A methionine, set where a helical stretch ends beside a strand, is the landmark of this site on a periplasmic protein from Neisseria. The binder is an antibody Fv with a heavy chain (HC) and a light chain (LC), each numbered sequentially rather than by an antibody scheme.

Target sequence: MNKRTGTVFLTVLSLVLSPMAVSKEKSINIAEDTSGLPAALSENLARTSLSMGVKEPVNIRSSNEGGNRYAVVSGSSSTSCKIKLSKDDQPKILGVSCK

Starting Fv: VH: EVQLVQSGAEVKKPGSSVKVSCKASGGTFSNSFISWVRQAPGQGLEWMGAIFPFLGLTNYAQKFQGRVTITADESTSTAYMELSSLRSEDTAVYYCARRKEGTRALLYWGQGTLVTVSS VL: NFMLTQPHSVSESPGKTVTISCTRSSGSDDDDPVQWYQQRPGSAPTTVIYEDDKRPSGVPDRFSGSIDSSSNSASLTISGLKTEDEADYYCQSNLGVNFFMVFGGGTKLTVL

Every structure and every change in binding described here is computed, not measured. Each candidate is built on the best design so far, called the incumbent.

## Candidate 1

HC F54E puts a carboxylate in place of an aromatic ring in CDR-H2. The starting Fv has no reliable placement on the target, so none of its residues has known partners. Applied to the incumbent, the substitution is predicted to disfavor binding. The candidate cannot be placed reliably either, leaving the cause open.

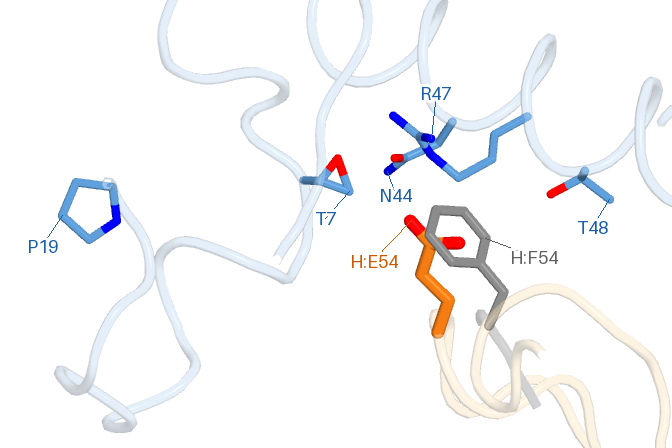
HC F54E is shown with the old side chain gray, the new one orange and target residues, including Asn44, Arg47 and Thr48, blue. The close-ups each come from a single predicted structure, whose polar contacts are dashed; the text goes by what most predictions agree on, which may be fewer bonds.

## Candidate 2

HC F54Y+L57R+E101R adds a hydroxyl and two arginines across CDR-H2 and CDR-H3. Predicted affinity goes down. The loops become more positive, but with the binding geometry still uncertain, neither charge nor any single substitution can be blamed.

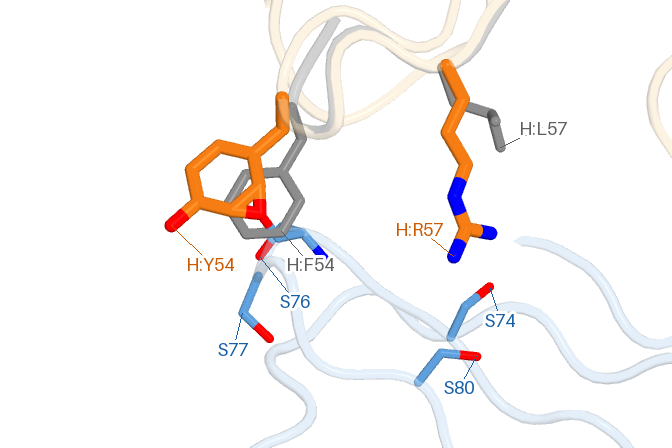
HC F54Y+L57R appears with target Ser74, Ser76, Ser77 and Ser80, the old binder laid onto the new pose.

## Candidate 3

HC F54V+L57Q with LC V97N reduces hydrophobic surface in CDR-H2 and CDR-L3. Relative to the incumbent, this combination is expected to bind worse. No dependable structure emerges to explain why.

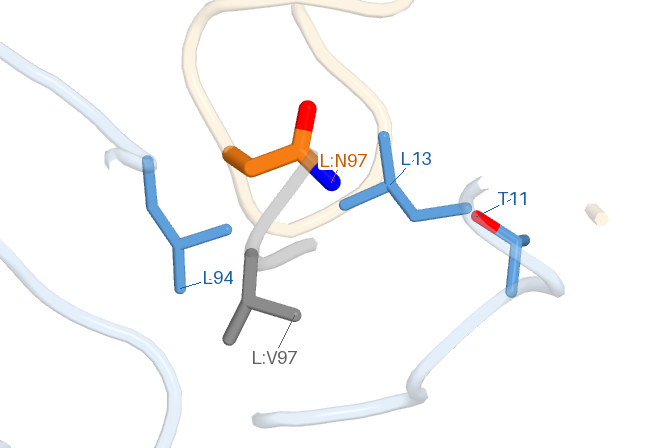
LC V97N appears with target Thr11, Leu13 and Leu94, the old binder laid onto the new pose.

## Candidate 4

HC R99D reverses a charge at the base of CDR-H3. What it produces is weaker predicted binding. The contacts remain undefined, and the starting Fv is still the incumbent.

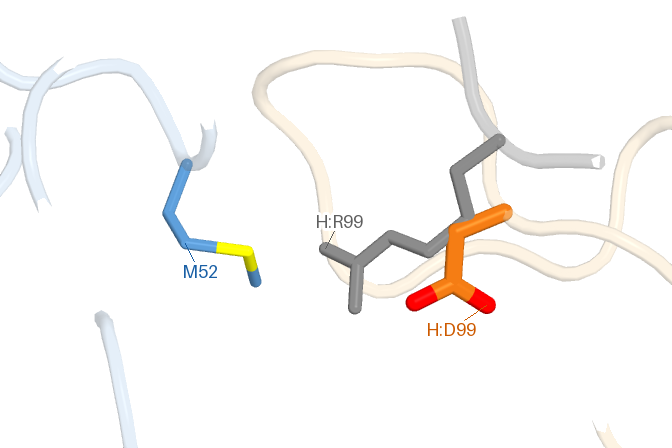
HC R99D is shown with target Met52.

## Candidate 5

HC F52Y+L55I+E101Y adds a hydroxyl, moves an aliphatic branch and exchanges an acid for an aromatic ring. Applied to the incumbent, the set strongly favors binding in the model, and all three substitutions are carried forward.

The Fv now adopts a definite pose. HC Tyr52 rests against target Thr48 and hydrogen-bonds to it, HC Ile55 meets target Ile93, and HC Tyr101 lies against target Ser51. Tyrosines plausibly suit these small polar helix residues by offering both a broad face and a hydroxyl, while the isoleucines make a nonpolar pair. The credit belongs to the set as a whole.

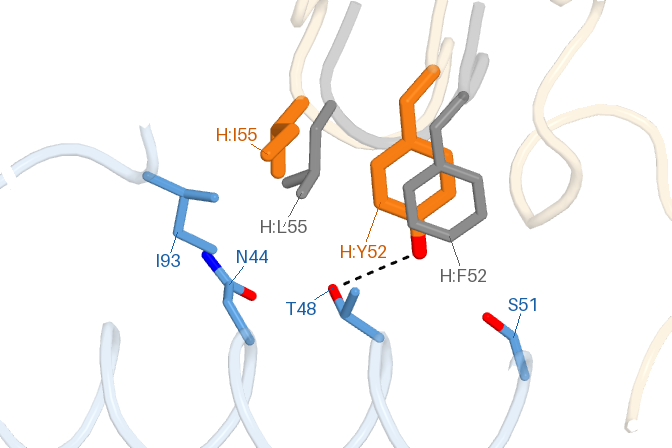
HC F52Y+L55I is shown with target Asn44, Thr48, Ser51 and Ile93.

## Candidate 6

HC G102E gives an acidic side chain to a CDR-H3 glycine whose backbone hydrogen-bonds to the backbone of target Ser51. Predicted affinity falls sharply. The complex loses its defined pose. A bond between backbones requires close approach, which glutamate may obstruct through either bulk or charge.

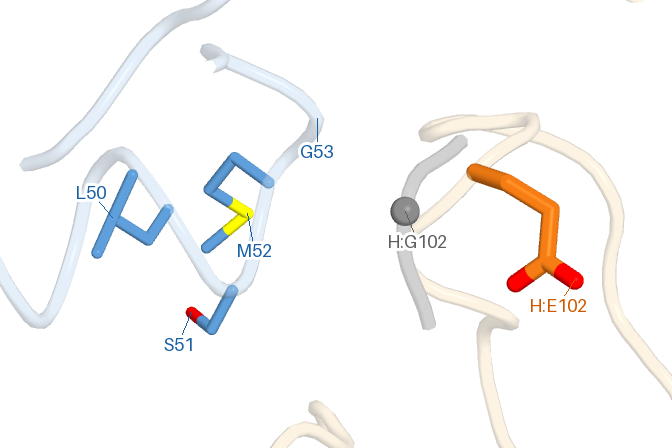
HC G102E is shown with target Leu50, Ser51, Met52 and Gly53.

## Candidate 7

HC G102T places a smaller, neutral residue at the same contact with target Ser51. Relative to the incumbent, it is expected to bind far worse. The pose again becomes uncertain, so charge alone cannot explain both results. The loop probably needs the small size of glycine or its unusual freedom of backbone angles.

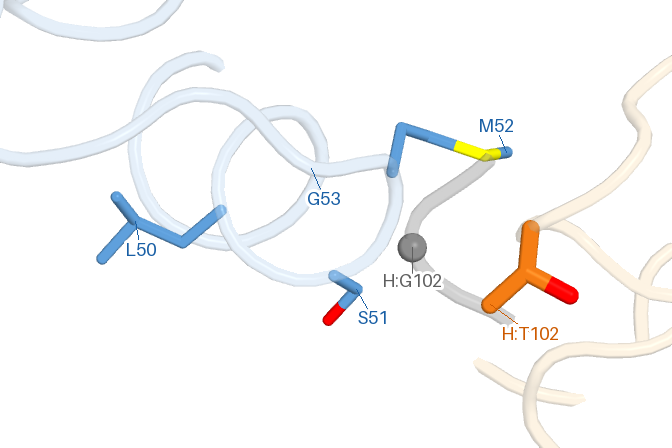
HC G102T is shown with target Leu50 through Gly53.

## Candidate 8

LC V97D replaces a CDR-L3 valine that touches target Tyr70, Lys84 and Ser97 and shares a backbone hydrogen bond with target Val96. What it produces is tighter predicted binding, and the candidate becomes the incumbent.

LC Asp97 hydrogen-bonds to the backbone of target Val96. Its neighbor LC Asn98 gains contact with target Met52 and Ser97 and a hydrogen bond to the backbone of target Cys98, while LC Phe99 leaves the methionine. The benefit likely comes from the loop resettling with its polar groups along the target strand.

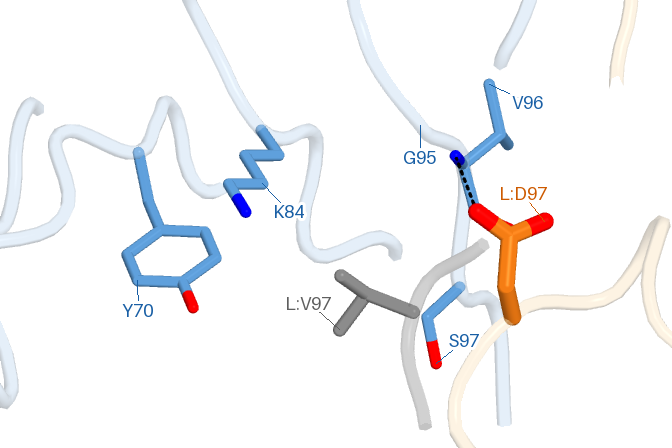
LC V97D is shown with target Tyr70, Lys84, Gly95, Val96 and Ser97.

## Candidate 9

HC F54V shrinks a side chain that now lies against target Asn44 and Arg47. Applied to the incumbent, it is predicted to disfavor binding. Valine makes no lasting contact with the target, presumably because it is too short to reach the helix.

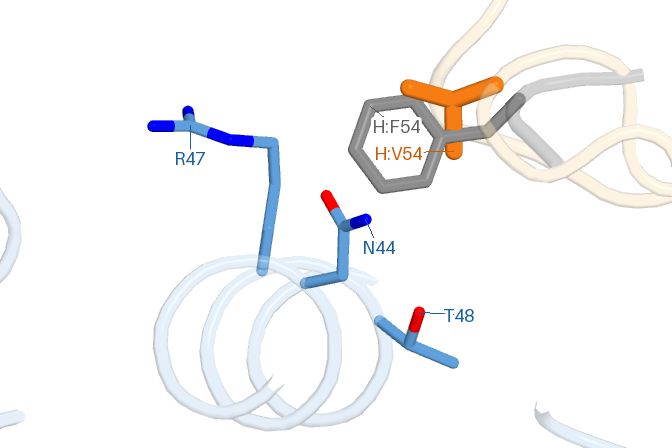
HC F54V is shown with target Asn44, Arg47 and Thr48.

## Candidate 10

HC R104Q neutralizes a CDR-H3 residue that rests against target Met52, Cys98 and Lys99. Predicted affinity stays about level, and the incumbent keeps its arginine.

Of those partners, glutamine retains only Cys98. LC Gly96 also loses a hydrogen bond to target Ser97, and LC Asn98 draws away from target Met52 and Ser97. The contacts do not explain why these losses cost so little, but the positive charge appears dispensable.

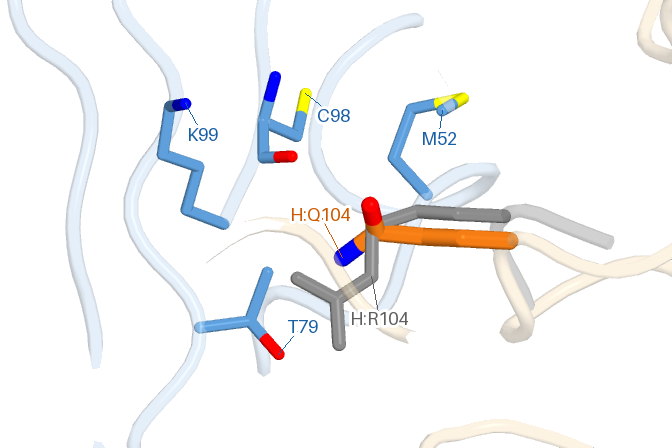
HC R104Q is shown with target Met52, Thr79, Cys98 and Lys99.

## Candidate 11

HC Y101E restores the original glutamate in place of the tyrosine lying on target Ser51. Relative to the incumbent, the reversion is expected to bind worse.

Glutamate still touches the serine, and HC Leu57 gains contact with target Gly95. However, HC Tyr52 loses its hydrogen bond to target Thr48, and HC Arg99 loses one to target Ser51 along with its contact with target Met52. This isolates HC Tyr101 as a useful part of candidate 5, perhaps because its ring holds neighboring residues in position.

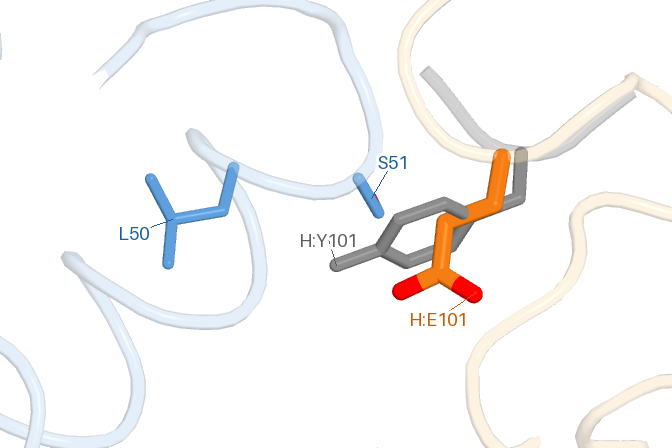
HC Y101E is shown with target Leu50 and Ser51.

## Candidate 12

HC R99H+Y101K is combined with LC D97N. HC Arg99 hydrogen-bonds to both the backbone and side chain of target Ser51 and touches target Met52. HC Tyr101 covers the same serine, and LC Asp97 bonds to the backbone of target Val96.

What the combination produces is much weaker predicted binding. No trustworthy pose remains. Histidine's shorter reach and the loss of the tyrosine ring are plausible causes, but the three effects cannot be separated.

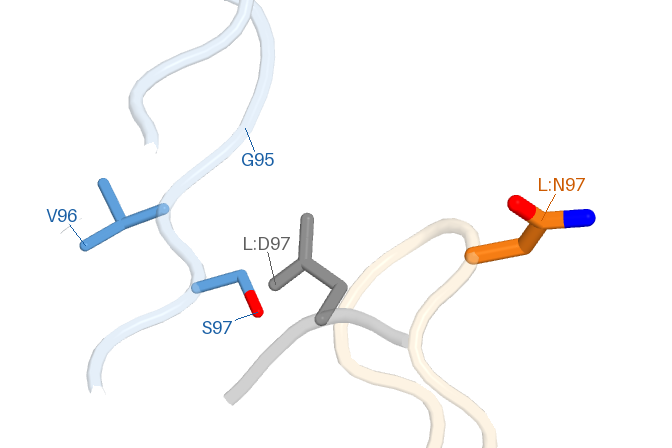
LC D97N appears with target Gly95, Val96 and Ser97, the variant laid onto the earlier design's pose.

## Candidate 13

HC F54N substitutes a small amide for the ring against target Asn44 and Arg47. Applied to the incumbent, it disfavors binding in the model. Asparagine only grazes those residues, and the hydrogen bond from HC Tyr52 to target Thr48 disappears. Together with the valine result, this suggests that a small side chain, polar or not, cannot supply the ring's broad surface.

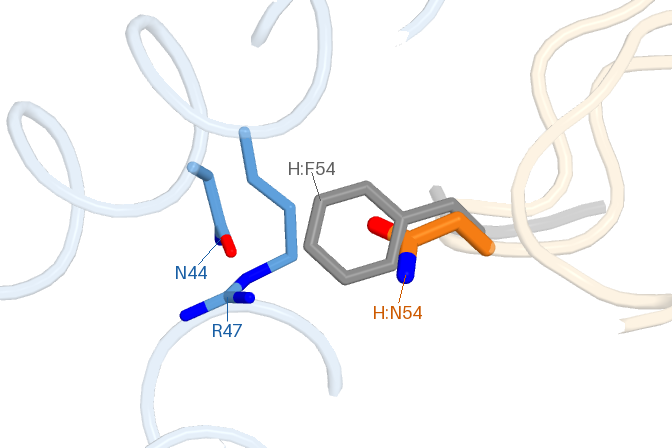
HC F54N appears with target Asn44 and Arg47, the old binder laid onto the new pose.

## Candidate 14

HC N31D puts a negative charge on a CDR-H1 residue that only brushes target Ser51. Predicted affinity rises, and the substitution joins the incumbent.

HC Asp31 forms a salt bridge with target Arg47, and its backbone hydrogen-bonds to target Ser51. HC Ser30 also gains a hydrogen bond to that arginine. Since aspartate and asparagine are nearly the same shape, charge complementarity is the likely explanation.

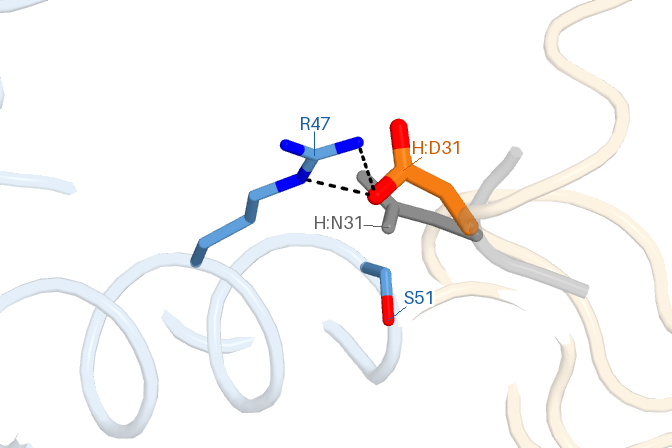
HC N31D is shown with target Arg47 and Ser51.

## Candidate 15

HC S30E+R99S+Y101L alters the serine bonded to target Arg47, the arginine engaging target Ser51 and Met52, and the tyrosine over target Ser51. Relative to the incumbent, it is expected to bind far worse.

Neither HC Glu30 nor HC Ser99 holds a contact, and HC Leu101 scarcely reaches target Ser51. HC Tyr52 switches its hydrogen bond from target Thr48 to Ser51, and LC Asn98 loses strand contacts, although HC Leu57 and Arg104 gain some. Disruption around target Ser51 probably contributes, and a second acid near target Arg47 does not automatically yield another salt bridge.

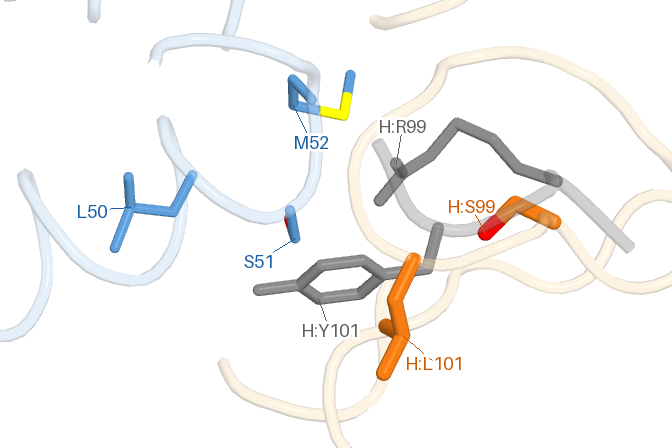
HC R99S+Y101L is shown with target Leu50, Ser51 and Met52.

## Candidate 16

HC D31W+F54Y+R104K replaces the aspartate paired with target Arg47, the ring on target Asn44 and Arg47, and the arginine spanning target Met52, Cys98 and Lys99. What it produces is weaker modelled binding.

HC Trp31 lies against target Arg47 and Thr48, but the salt bridge and the hydrogen bond from HC Ser30 are gone. HC Tyr54 bonds to target Asn44 while leaving Arg47, HC Lys104 misses target Lys99, and HC Phe33 gains contact with target Val96. The new contacts seemingly fail to repay the lost polar ones, though no single substitution is isolated.

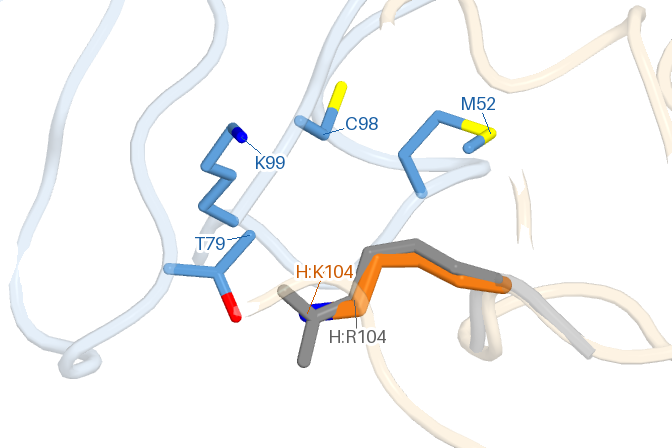
HC R104K is shown with target Met52, Thr79, Cys98 and Lys99.

## Candidate 17

HC Y101F+G102A+R104G removes the hydroxyl from the ring on target Ser51, adds a methyl to the glycine bonded to that serine, and deletes the side chain reaching target Met52, Cys98 and Lys99. Applied to the incumbent, it is predicted to disfavor binding strongly.

The pose shifts. HC Ala102 touches target Met52, but HC Phe101 and Gly104 have no stable partners, and HC Ser30, Asp31 and Tyr52 lose their former hydrogen bonds to the helix. HC Tyr52 bonds to target Ser51 instead. Losing HC Gly102 is a plausible cause, given candidates 6 and 7, although the other substitutions may contribute.

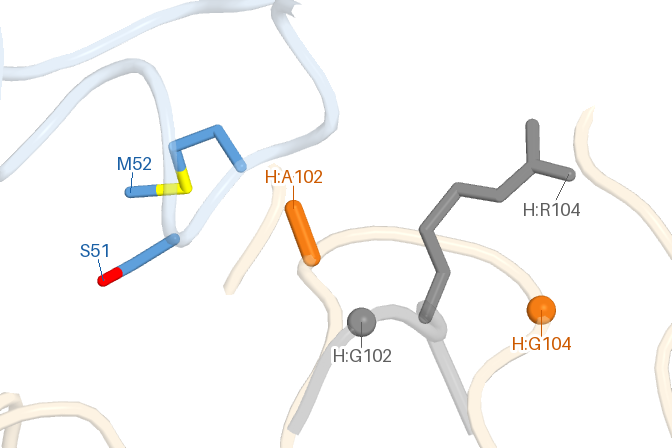
HC G102A+R104G appears with target Ser51 and Met52, the old binder laid onto the new pose.

## The resulting design

Candidate 14 is the best overall. It carries HC N31D+F52Y+L55I+E101Y and LC V97D, and is predicted to bind far better than the starting Fv, through a confidently modelled interface.

Final Fv: VH: EVQLVQSGAEVKKPGSSVKVSCKASGGTFSDSFISWVRQAPGQGLEWMGAIYPFIGLTNYAQKFQGRVTITADESTSTAYMELSSLRSEDTAVYYCARRKYGTRALLYWGQGTLVTVSS VL: NFMLTQPHSVSESPGKTVTISCTRSSGSDDDDPVQWYQQRPGSAPTTVIYEDDKRPSGVPDRFSGSIDSSSNSASLTISGLKTEDEADYYCQSNLGDNFFMVFGGGTKLTVL

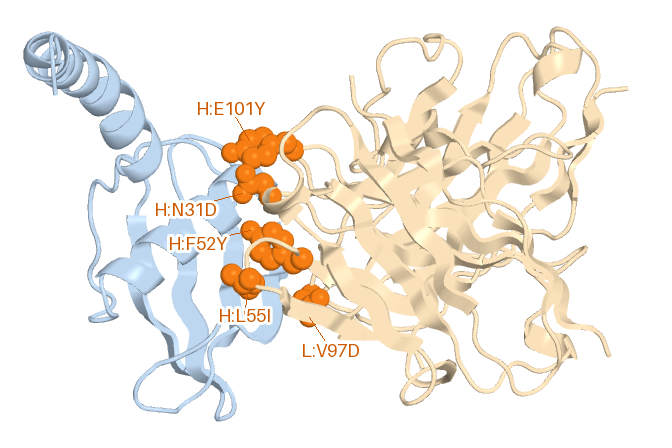
The whole final complex is shown with the target pale blue, the binder pale orange and the side chains that differ from the start as orange spheres.

The predictions favor a binder that engages helix and strand together. On the helix, target Arg47 suits an aspartate at HC 31, supported by HC Ser30 and the ring of HC Phe54, while target Thr48 suits a tyrosine at HC 52. Around target Ser51, the favored arrangement is a long hydrogen-bond donor, HC Arg99, with a tyrosine at HC 101 and a glycine at HC 102.

Along the strand, the nonpolar HC Ile55 and Leu57 meet target Ile93 and Leu94, the polar LC Asp97 and Asn98 follow target Gly95 through Cys98, and LC Asp32 pairs with target Lys99. HC 104 accepts glutamine about as well as arginine. The predictions argue most clearly against any side chain at HC 102, and also against small residues at HC 54, glutamate at HC 101 and replacement of HC Arg99.